Substitutions in a minibinder against an SbtR-like domain

A glycine, with no side chain at all, sits among phenylalanine, methionine and leucine on one helix of the target, the SbtR-like C-terminal domain of a transcriptional regulator protein from Actinomycetes. A 93-residue helical minibinder is modelled against this surface and the helices beside it. Nothing here was measured in a lab: every structure and every outcome is a computed prediction.

Target sequence: MAQDTPRQRLEAFVHGMIALQRDDPALNDAILRRYPDAAALVGVCDHSTKLGQTLVRDAHADGSLSPDFTADDLFSLLWLAGIASRDPHAPTGWQRVIERALEAGWTPPK

Starting binder: SRVLRRLARLVALRFLRLLGEPVAAVDPKATPEVLLTPEEVDAASAYFLDVLEQAEGEPGGAAFIRALIDSVSRDPSPEVRREAAEVRREYES

Predicted structure:
């Protein structure tokens, strides 16, 4: 954990957030139901929002993440994962699609 | 309403506890309890109360509220489960 690279930390963050979204669909629905409209959410999500921004910044700084993959892209992927995990009839491949979109953000090794 | 305020707090506690785990896993200075401050509990409670009150006025809102009561009723904390049982009783009366 303290020894993890920026890429490893960002991957752990994404996988951990998706796991939460999948484990309690009712809670996930409540979290996301009014997310863009709720000013009060800023205080609730402040730690995770700042952490996500820092993880992207660190991955940019060490060169492992393309500058074209932004913090907004990260949060968009998490939002899409949240939408899919709220639906008990969602196609089973949605998580794989999210993971592939993140994988496309990594800078190819030299 | 009082019953929705009680539910909102239980949902907030469950949310912050669950979110605290991935935060602590990737932030070396955080513990799982990092998000359980009175200020954050109050902020999360206010958010979920707004969600619950808006849902109550919509079609399907009662089913959504019941699903949240079911969620908090499965919390590992016996105190949360006991409070959830009281909330369910009041909501269904």
């Amino acid at each position: 954990m303290a020894q993890d690279t920026p890429r490893q930390r960002l991957e752990a963050f994404v996988h951990g957030m998706i796991a939460l979204q999948r484990d309690d669909p009712a809670l996930n629905d409540a979290i996301l139901r009014r997310y863009p409209d709720a000013a009060a959410l800023v205080g609730v999500c402040d730690h995770s929002t700042k952490l996500g921004q820092t993880l992207v910044r660190d991955a940019h700084a060490d060169g492992s993440l393309s500058p074209d993959f932004t913090a907004d892209d990260l949060f968009s992927l998490l939002w899409l994962a949240g939408i899919a995990s709220r639906d008990p009839h969602a196609p089973t491949g949605w998580q794989r699609v999210i993971e592939r979109a993140l994988e496309a953000g990594w800078t190819p090794p030299k | 309403s009082r019953v929705l305020r009680r539910l909102a707090r239980l949902v907030a506690l469950r949310f912050l506890r669950l979110l605290g785990e991935p935060v602590a896993a990737v932030d070396p200075k955080a513990t799982p309890e990092v998000l359980l401050t009175p200020e954050e509990v109050d902020a999360a409670s206010a958010y979920f109360l707004d969600v619950l009150e808006q849902a109550e006025g919509e079609p399907g809102g009662a089913a959504f509220i019941r699903a949240l009561i079911d969620s908090v009723s499965r919390d590992p904390s016996p105190e949360v489960r006991r409070e959830a049982a009281e909330v369910r009783r009041e909501y269904e009366s």

Each variant is built on the best design so far and compared with it. Substitutions always refer to the binder.

The first variant combines V26A and D27E. Binder Val26, in helix 1, rests against target Arg9, Ala12, Phe13 and Leu51, while Asp27, in the following loop, only grazes Leu51. Predicted affinity improves over the starting design, and both substitutions are kept. Ala26 touches target Phe13 and Leu55, and Glu27 lies against Leu51 and hydrogen-bonds to His47. Glutamate's extra methylene probably supplies the reach for that bond, though the smaller alanine may also help.

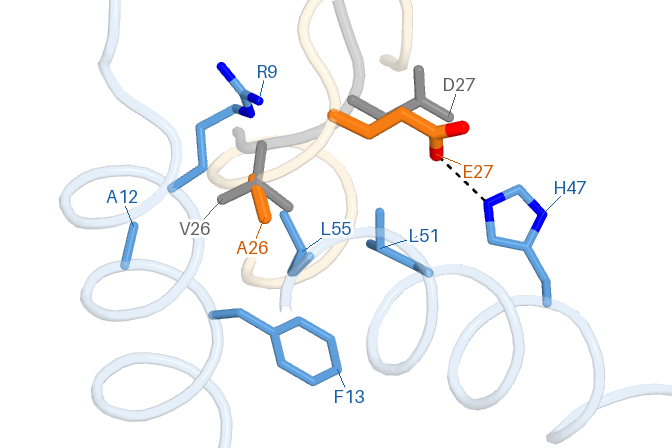
V26A and D27E beside target Phe13, His47, Leu51 and Leu55, with old side chains in gray, new ones in orange and target residues in blue. Each close-up shows one of several predicted models, with close polar atoms joined by dashes; the description keeps to bonds found in a majority of the models.

Next come L19E and E40Q. Binder Leu19, in helix 1, contacts target Met17 and Leu20, and Glu40, in helix 2, brushes Gly43 and Val44. This variant shows reduced binding in the prediction and is dropped. Glu19 hydrogen-bonds to target Ser48, and Gln40 to the backbone of Val44. The new bonds may not repay the loss of leucine's nonpolar contacts and the cost of placing a charge there.

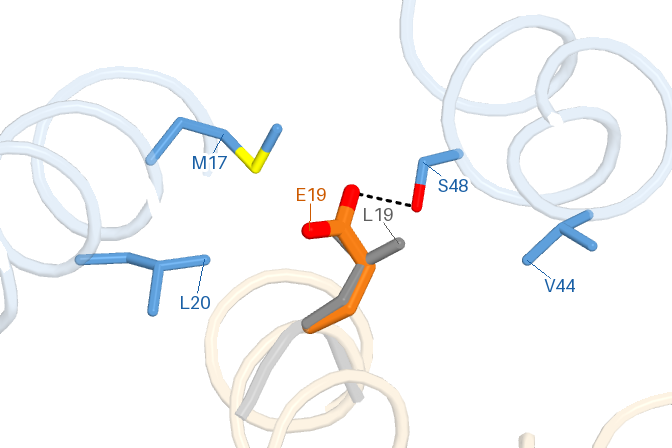
L19E with target Met17, Leu20, Val44 and Ser48.

L19Q changes the same leucine, together with A67L in helix 3, where the alanine just reaches target Ala26. Incorporating the pair is expected to reduce affinity sharply, so it is set aside. The binder has no reliable placement, and no new contacts can be read. A polar residue at 19 is again a suspect, but so is the added bulk at 67.

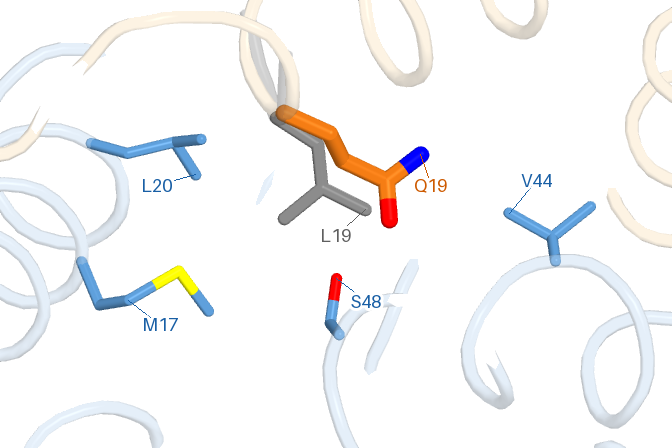
L19Q laid onto the earlier design's pose, with target Met17, Leu20, Val44 and Ser48.

Another variant carries R14K, P22V and E40I. In helix 1, binder Arg14 forms a salt bridge with target Asp24 and Pro22 covers Gly16 and Met17, while Glu40 in helix 2 makes only glancing contact. This binder is predicted to stick better than the best design so far, and all three substitutions go forward. Lys14 keeps the bridge, Ile40 merely skims target Val44, and Val22 adds Phe13 to the proline's contacts. A compact branched side chain plausibly suits the hollow over the glycine, although the three effects cannot be separated.

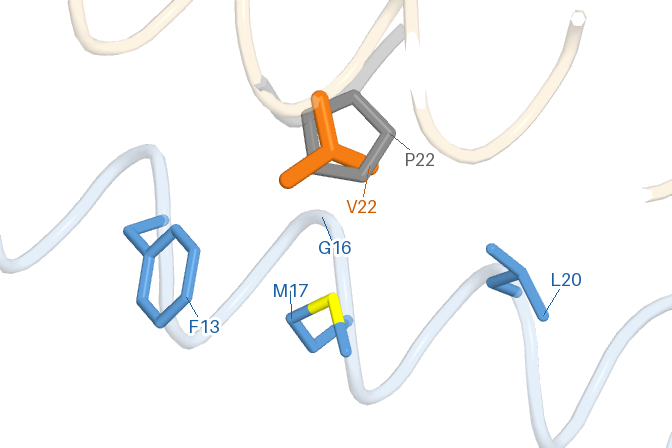
P22V with target Phe13, Gly16, Met17 and Leu20.

A25L and F48W follow. Binder Ala25, in helix 1, lightly touches target Ala12, and Phe48, in helix 2, sits on Ala30 and Ile31. Computed affinity diminishes, and neither is kept. Leu25 makes a backbone hydrogen bond with target Gln3, and Trp48 retains the phenylalanine's partners. However, binder Tyr47 loses its packing with target Ile31 and Ala40, and Val51 leaves Arg33, suggesting that the larger ring displaces its neighbours.

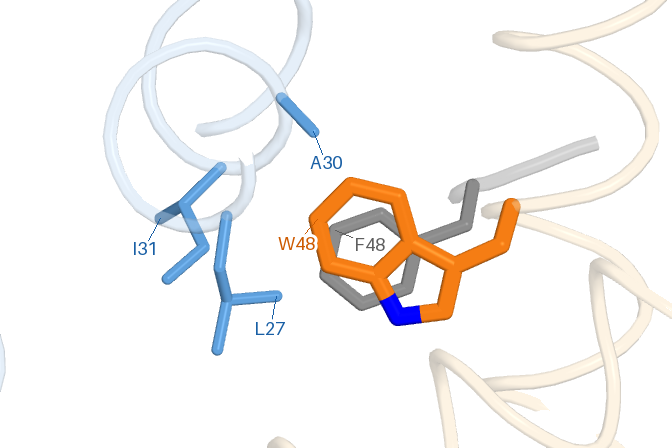
F48W with target Leu27, Ala30 and Ile31.

F15K and V23Y both alter helix 1, where Phe15 contacts target Ile31 and Val44, and Val23 contacts His47 and Leu51. The variant shows essentially unchanged predicted binding and is not adopted. Lys15 lies along target Leu27 and Ile31. Tyr23 keeps the valine's partners and hydrogen-bonds to Ser48 and the Val44 backbone, while binder Leu35 parts from target His47. Gains and losses may cancel.

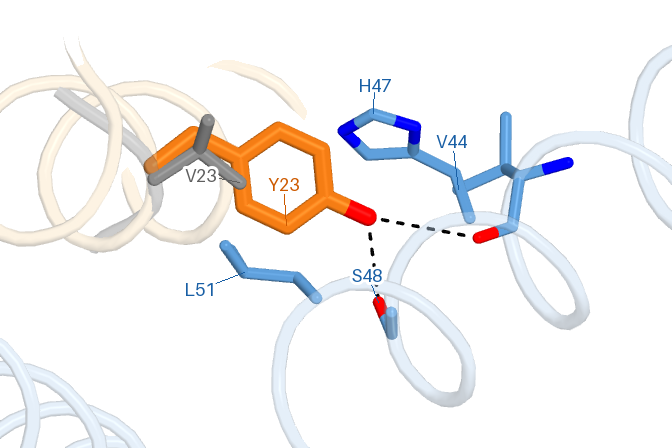
V23Y with target Val44, His47, Ser48 and Leu51.

E21R reverses the charge of a helix 1 residue that has no stable contact with the target. Incorporating it is not expected to alter affinity appreciably, and Glu21 stays. The arginine finds no lasting partner either, which probably explains why the charge matters so little.

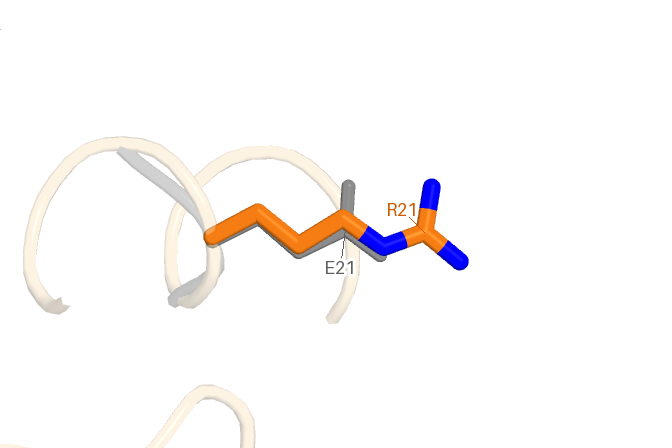
E21R, with no target residue near enough to be drawn.

In helix 3, L68D replaces a leucine lying on target Ala26 and Ala30, and S71E replaces a serine hydrogen-bonded to target Asp24. The binder bearing both is predicted to stick far worse and is discarded. Asp68 makes only faint contact with target Ala26 and Leu27, and Glu71 brings its negative charge close to Asp24. Lost nonpolar packing and charge repulsion could each contribute.

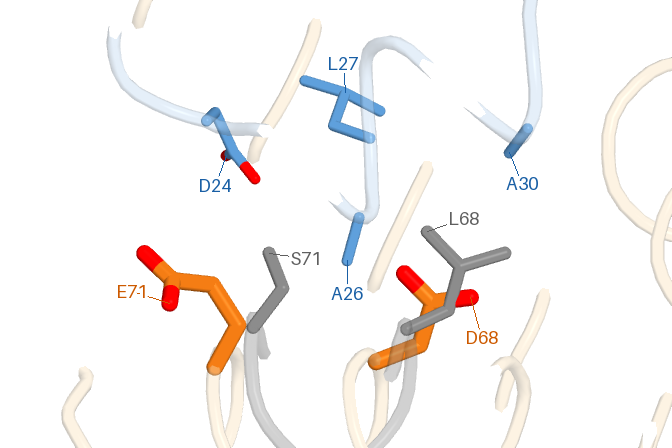
L68D and S71E with target Asp24, Ala26, Leu27 and Ala30.

A26Q and F48Y change the binder alanine touching target Phe13 and the phenylalanine on Ala30 and Ile31. Predicted affinity falls steeply, so both are left behind. Tyr48 keeps the same partners, whereas Gln26 trades Phe13 for Arg9 and Leu51, hydrogen-bonding to the Arg9 backbone. Binder Val23 and Glu27 both lose target Leu51. Glutamine may crowd this corner, though the tyrosine hydroxyl could also be costly on a nonpolar patch.

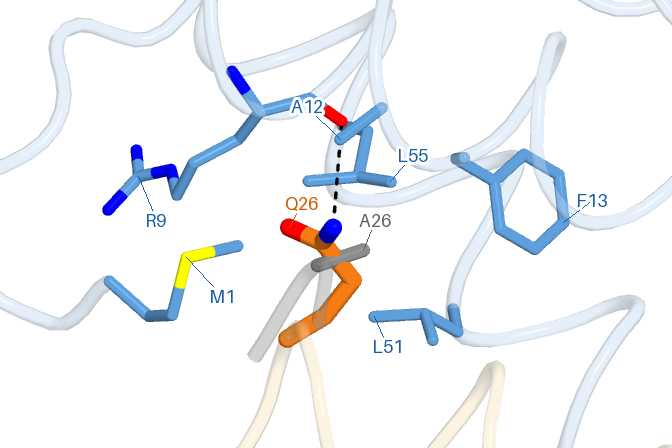
A26Q with target Arg9, Ala12, Phe13, Leu51 and Leu55.

V22M, on its own, replaces the valine that contacts target Phe13, Gly16 and Met17. The variant shows greatly reduced binding in the model, and valine stays. Met22 still meets Gly16 and Met17 but misses Phe13. Binder Leu19 also loses target Met17, and binder Ala26 loses Phe13. Both side chains are nonpolar, so shape is the likely issue: the longer one may prop the helices apart.

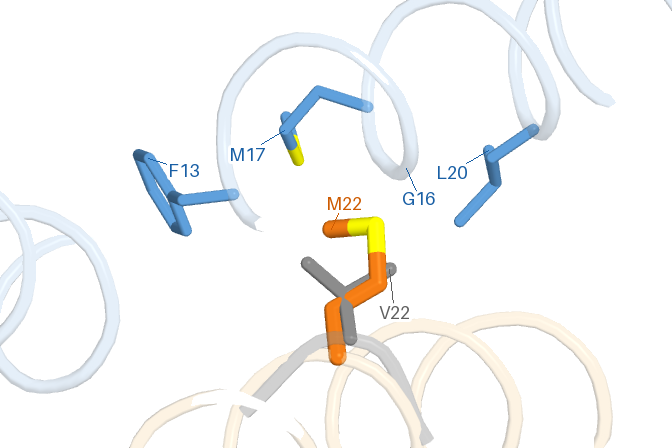
V22M with target Phe13, Gly16, Met17 and Leu20.

V22E, E27I and I40K change that same valine, the glutamate bonded to target His47, and the isoleucine skimming Val44. Incorporating all three is predicted to reduce affinity greatly, and none is retained. Glu22 misses target Phe13, as methionine did. Ile27 keeps Leu51 but cannot hydrogen-bond to His47, and Lys40 leans on Val44. The charge over a nonpolar hollow and the missing bond are both plausible causes.

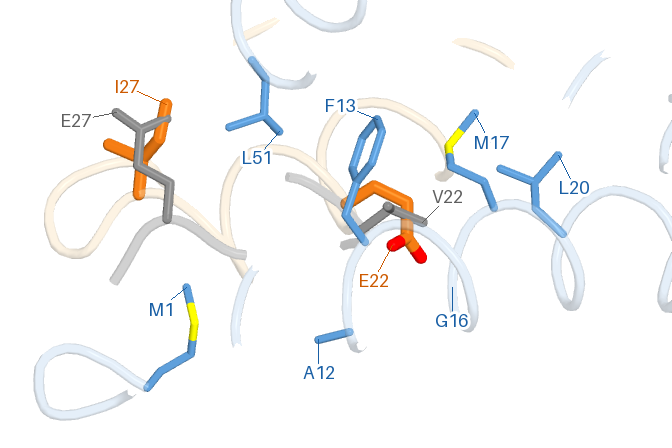
V22E and E27I with target Phe13, Gly16, Met17, Leu20 and Leu51.

A25M lengthens the binder alanine that grazes target Ala12. This binder is predicted to stick better than the best design so far and takes its place. Met25 makes only light contact with target Gln3 and Ala12, too little to explain the gain clearly.

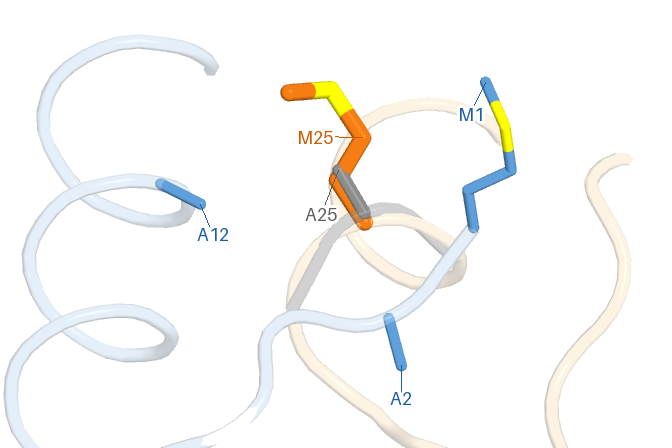
A25M with target Met1, Ala2 and Ala12.

R74H replaces a helix 3 arginine at the fringe of target Asp24. Computed affinity holds about level, and the substitution is not taken up. His74 has no persistent target contact, suggesting that the arginine's marginal one contributes little.

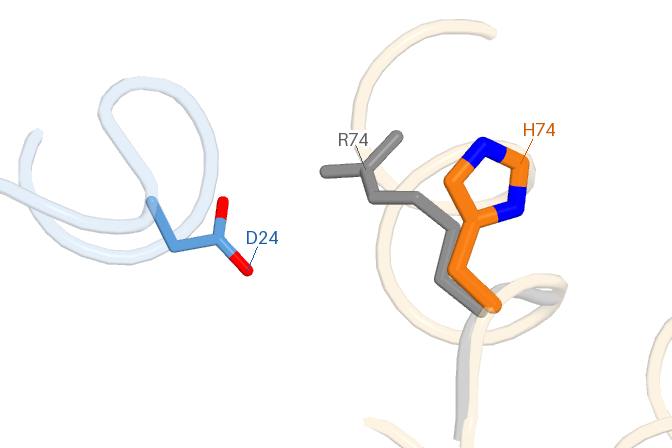
R74H with target Asp24.

M25F and A67M alter two lightly engaged binder residues, Met25 near target Gln3 and Ala12, and Ala67 near target Ala26. The variant shows reduced predicted binding and is dropped. Phe25 only brushes target Ala2, Gln3 and Ala12, while Met67 settles against target Ala26. These contacts do not account for the decline, and either substitution could be responsible.

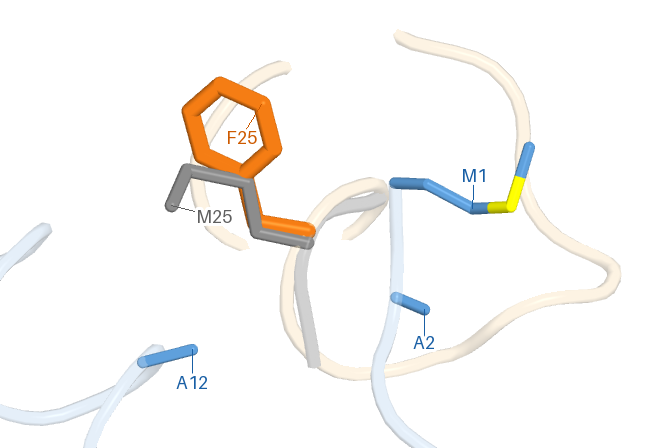
M25F with target Met1, Ala2 and Ala12.

E27M, alone, replaces the glutamate that bonds to target His47 and lies against Leu51. Incorporating it is expected to reduce affinity sharply, so glutamate stays. Met27 preserves the Leu51 contact but loses the hydrogen bond, while binder Pro28 leaves target Arg9 and binder Ala44 leaves target Val44. Since methionine has similar reach, the carboxylate appears to be what matters.

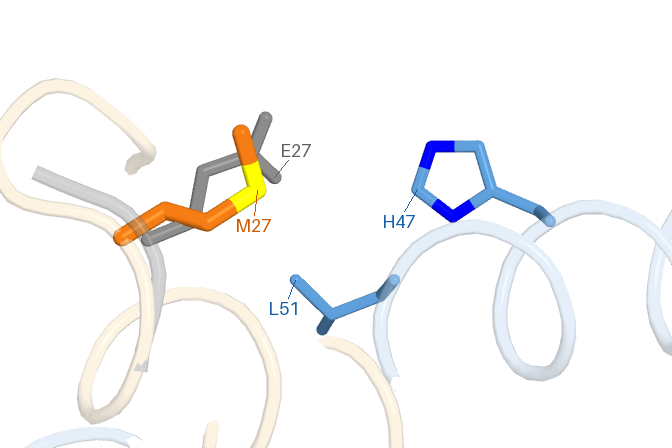
E27M with target His47 and Leu51.

A26V and E27D restore the starting residues in place of the alanine on target Phe13 and the glutamate on His47 and Leu51. This binder is predicted to stick worse than the best design so far and is not kept. Val26 regains target Arg9, Ala12 and Leu51, but Asp27 scarcely reaches His47. The result mirrors the first variant and suggests that broader contact at 26 does not make up for the lost hydrogen bond.

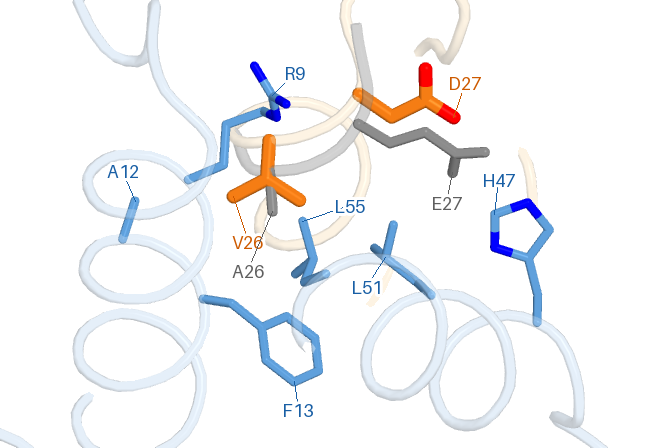
A26V and E27D with target Arg9, Ala12, Phe13, His47, Leu51 and Leu55.

The best design overall carries R14K, P22V, A25M, V26A, D27E and E40I. It is predicted to bind far better than the starting design, with a confidently modelled interface.

Final binder: SRVLRRLARLVALKFLRLLGEVVAMAEPKATPEVLLTPEIVDAASAYFLDVLEQAEGEPGGAAFIRALIDSVSRDPSPEVRREAAEVRREYES

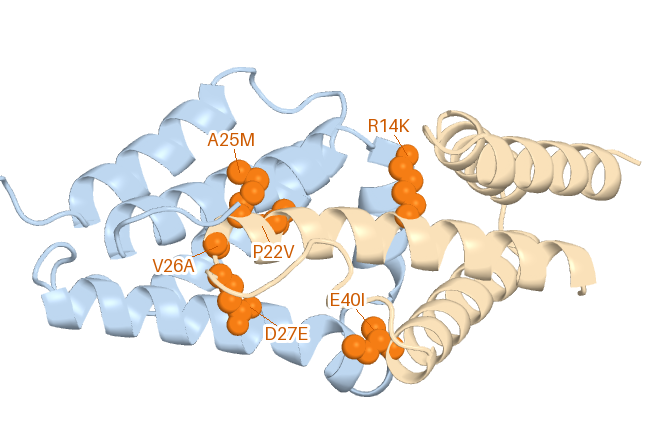
The final complex, with the target in pale blue, the binder in pale orange and side chains that differ from the start as orange spheres.

Against this target, the predictions favor a close-fitting nonpolar face on binder helix 1 with a well-placed polar anchor just beyond it. The clearest preferences, each tested by a single substitution, are a compact valine at 22 over target Phe13, Gly16 and Met17, and glutamate at 27 reaching His47. Methionine at 25 is also favored over alanine, for reasons the contacts leave open. Combined substitutions point less firmly to a small residue at 26 and leucine at 19 against target Met17 and Leu20.

In the model, binder Tyr47, Phe48, Phe64 and Leu68 extend the interface over the patch formed by target Ala26, Ala30 and Ile31. Binder Lys14 and Ser71 pair with target Asp24, Gln54 with Arg34, and Glu58 with Arg33. Binder positions 21 and 74 seem to matter little.

The predictions disfavor long side chains at 22 and nonpolar or shortened ones at 27. More tentatively, they argue against polar residues at 19, larger rings at 48, extra bulk at 67, and acids at 68 and 71 near target Asp24. New hydrogen bonds appear in several variants with weaker predicted binding, so an added bond is best judged together with the packing it displaces.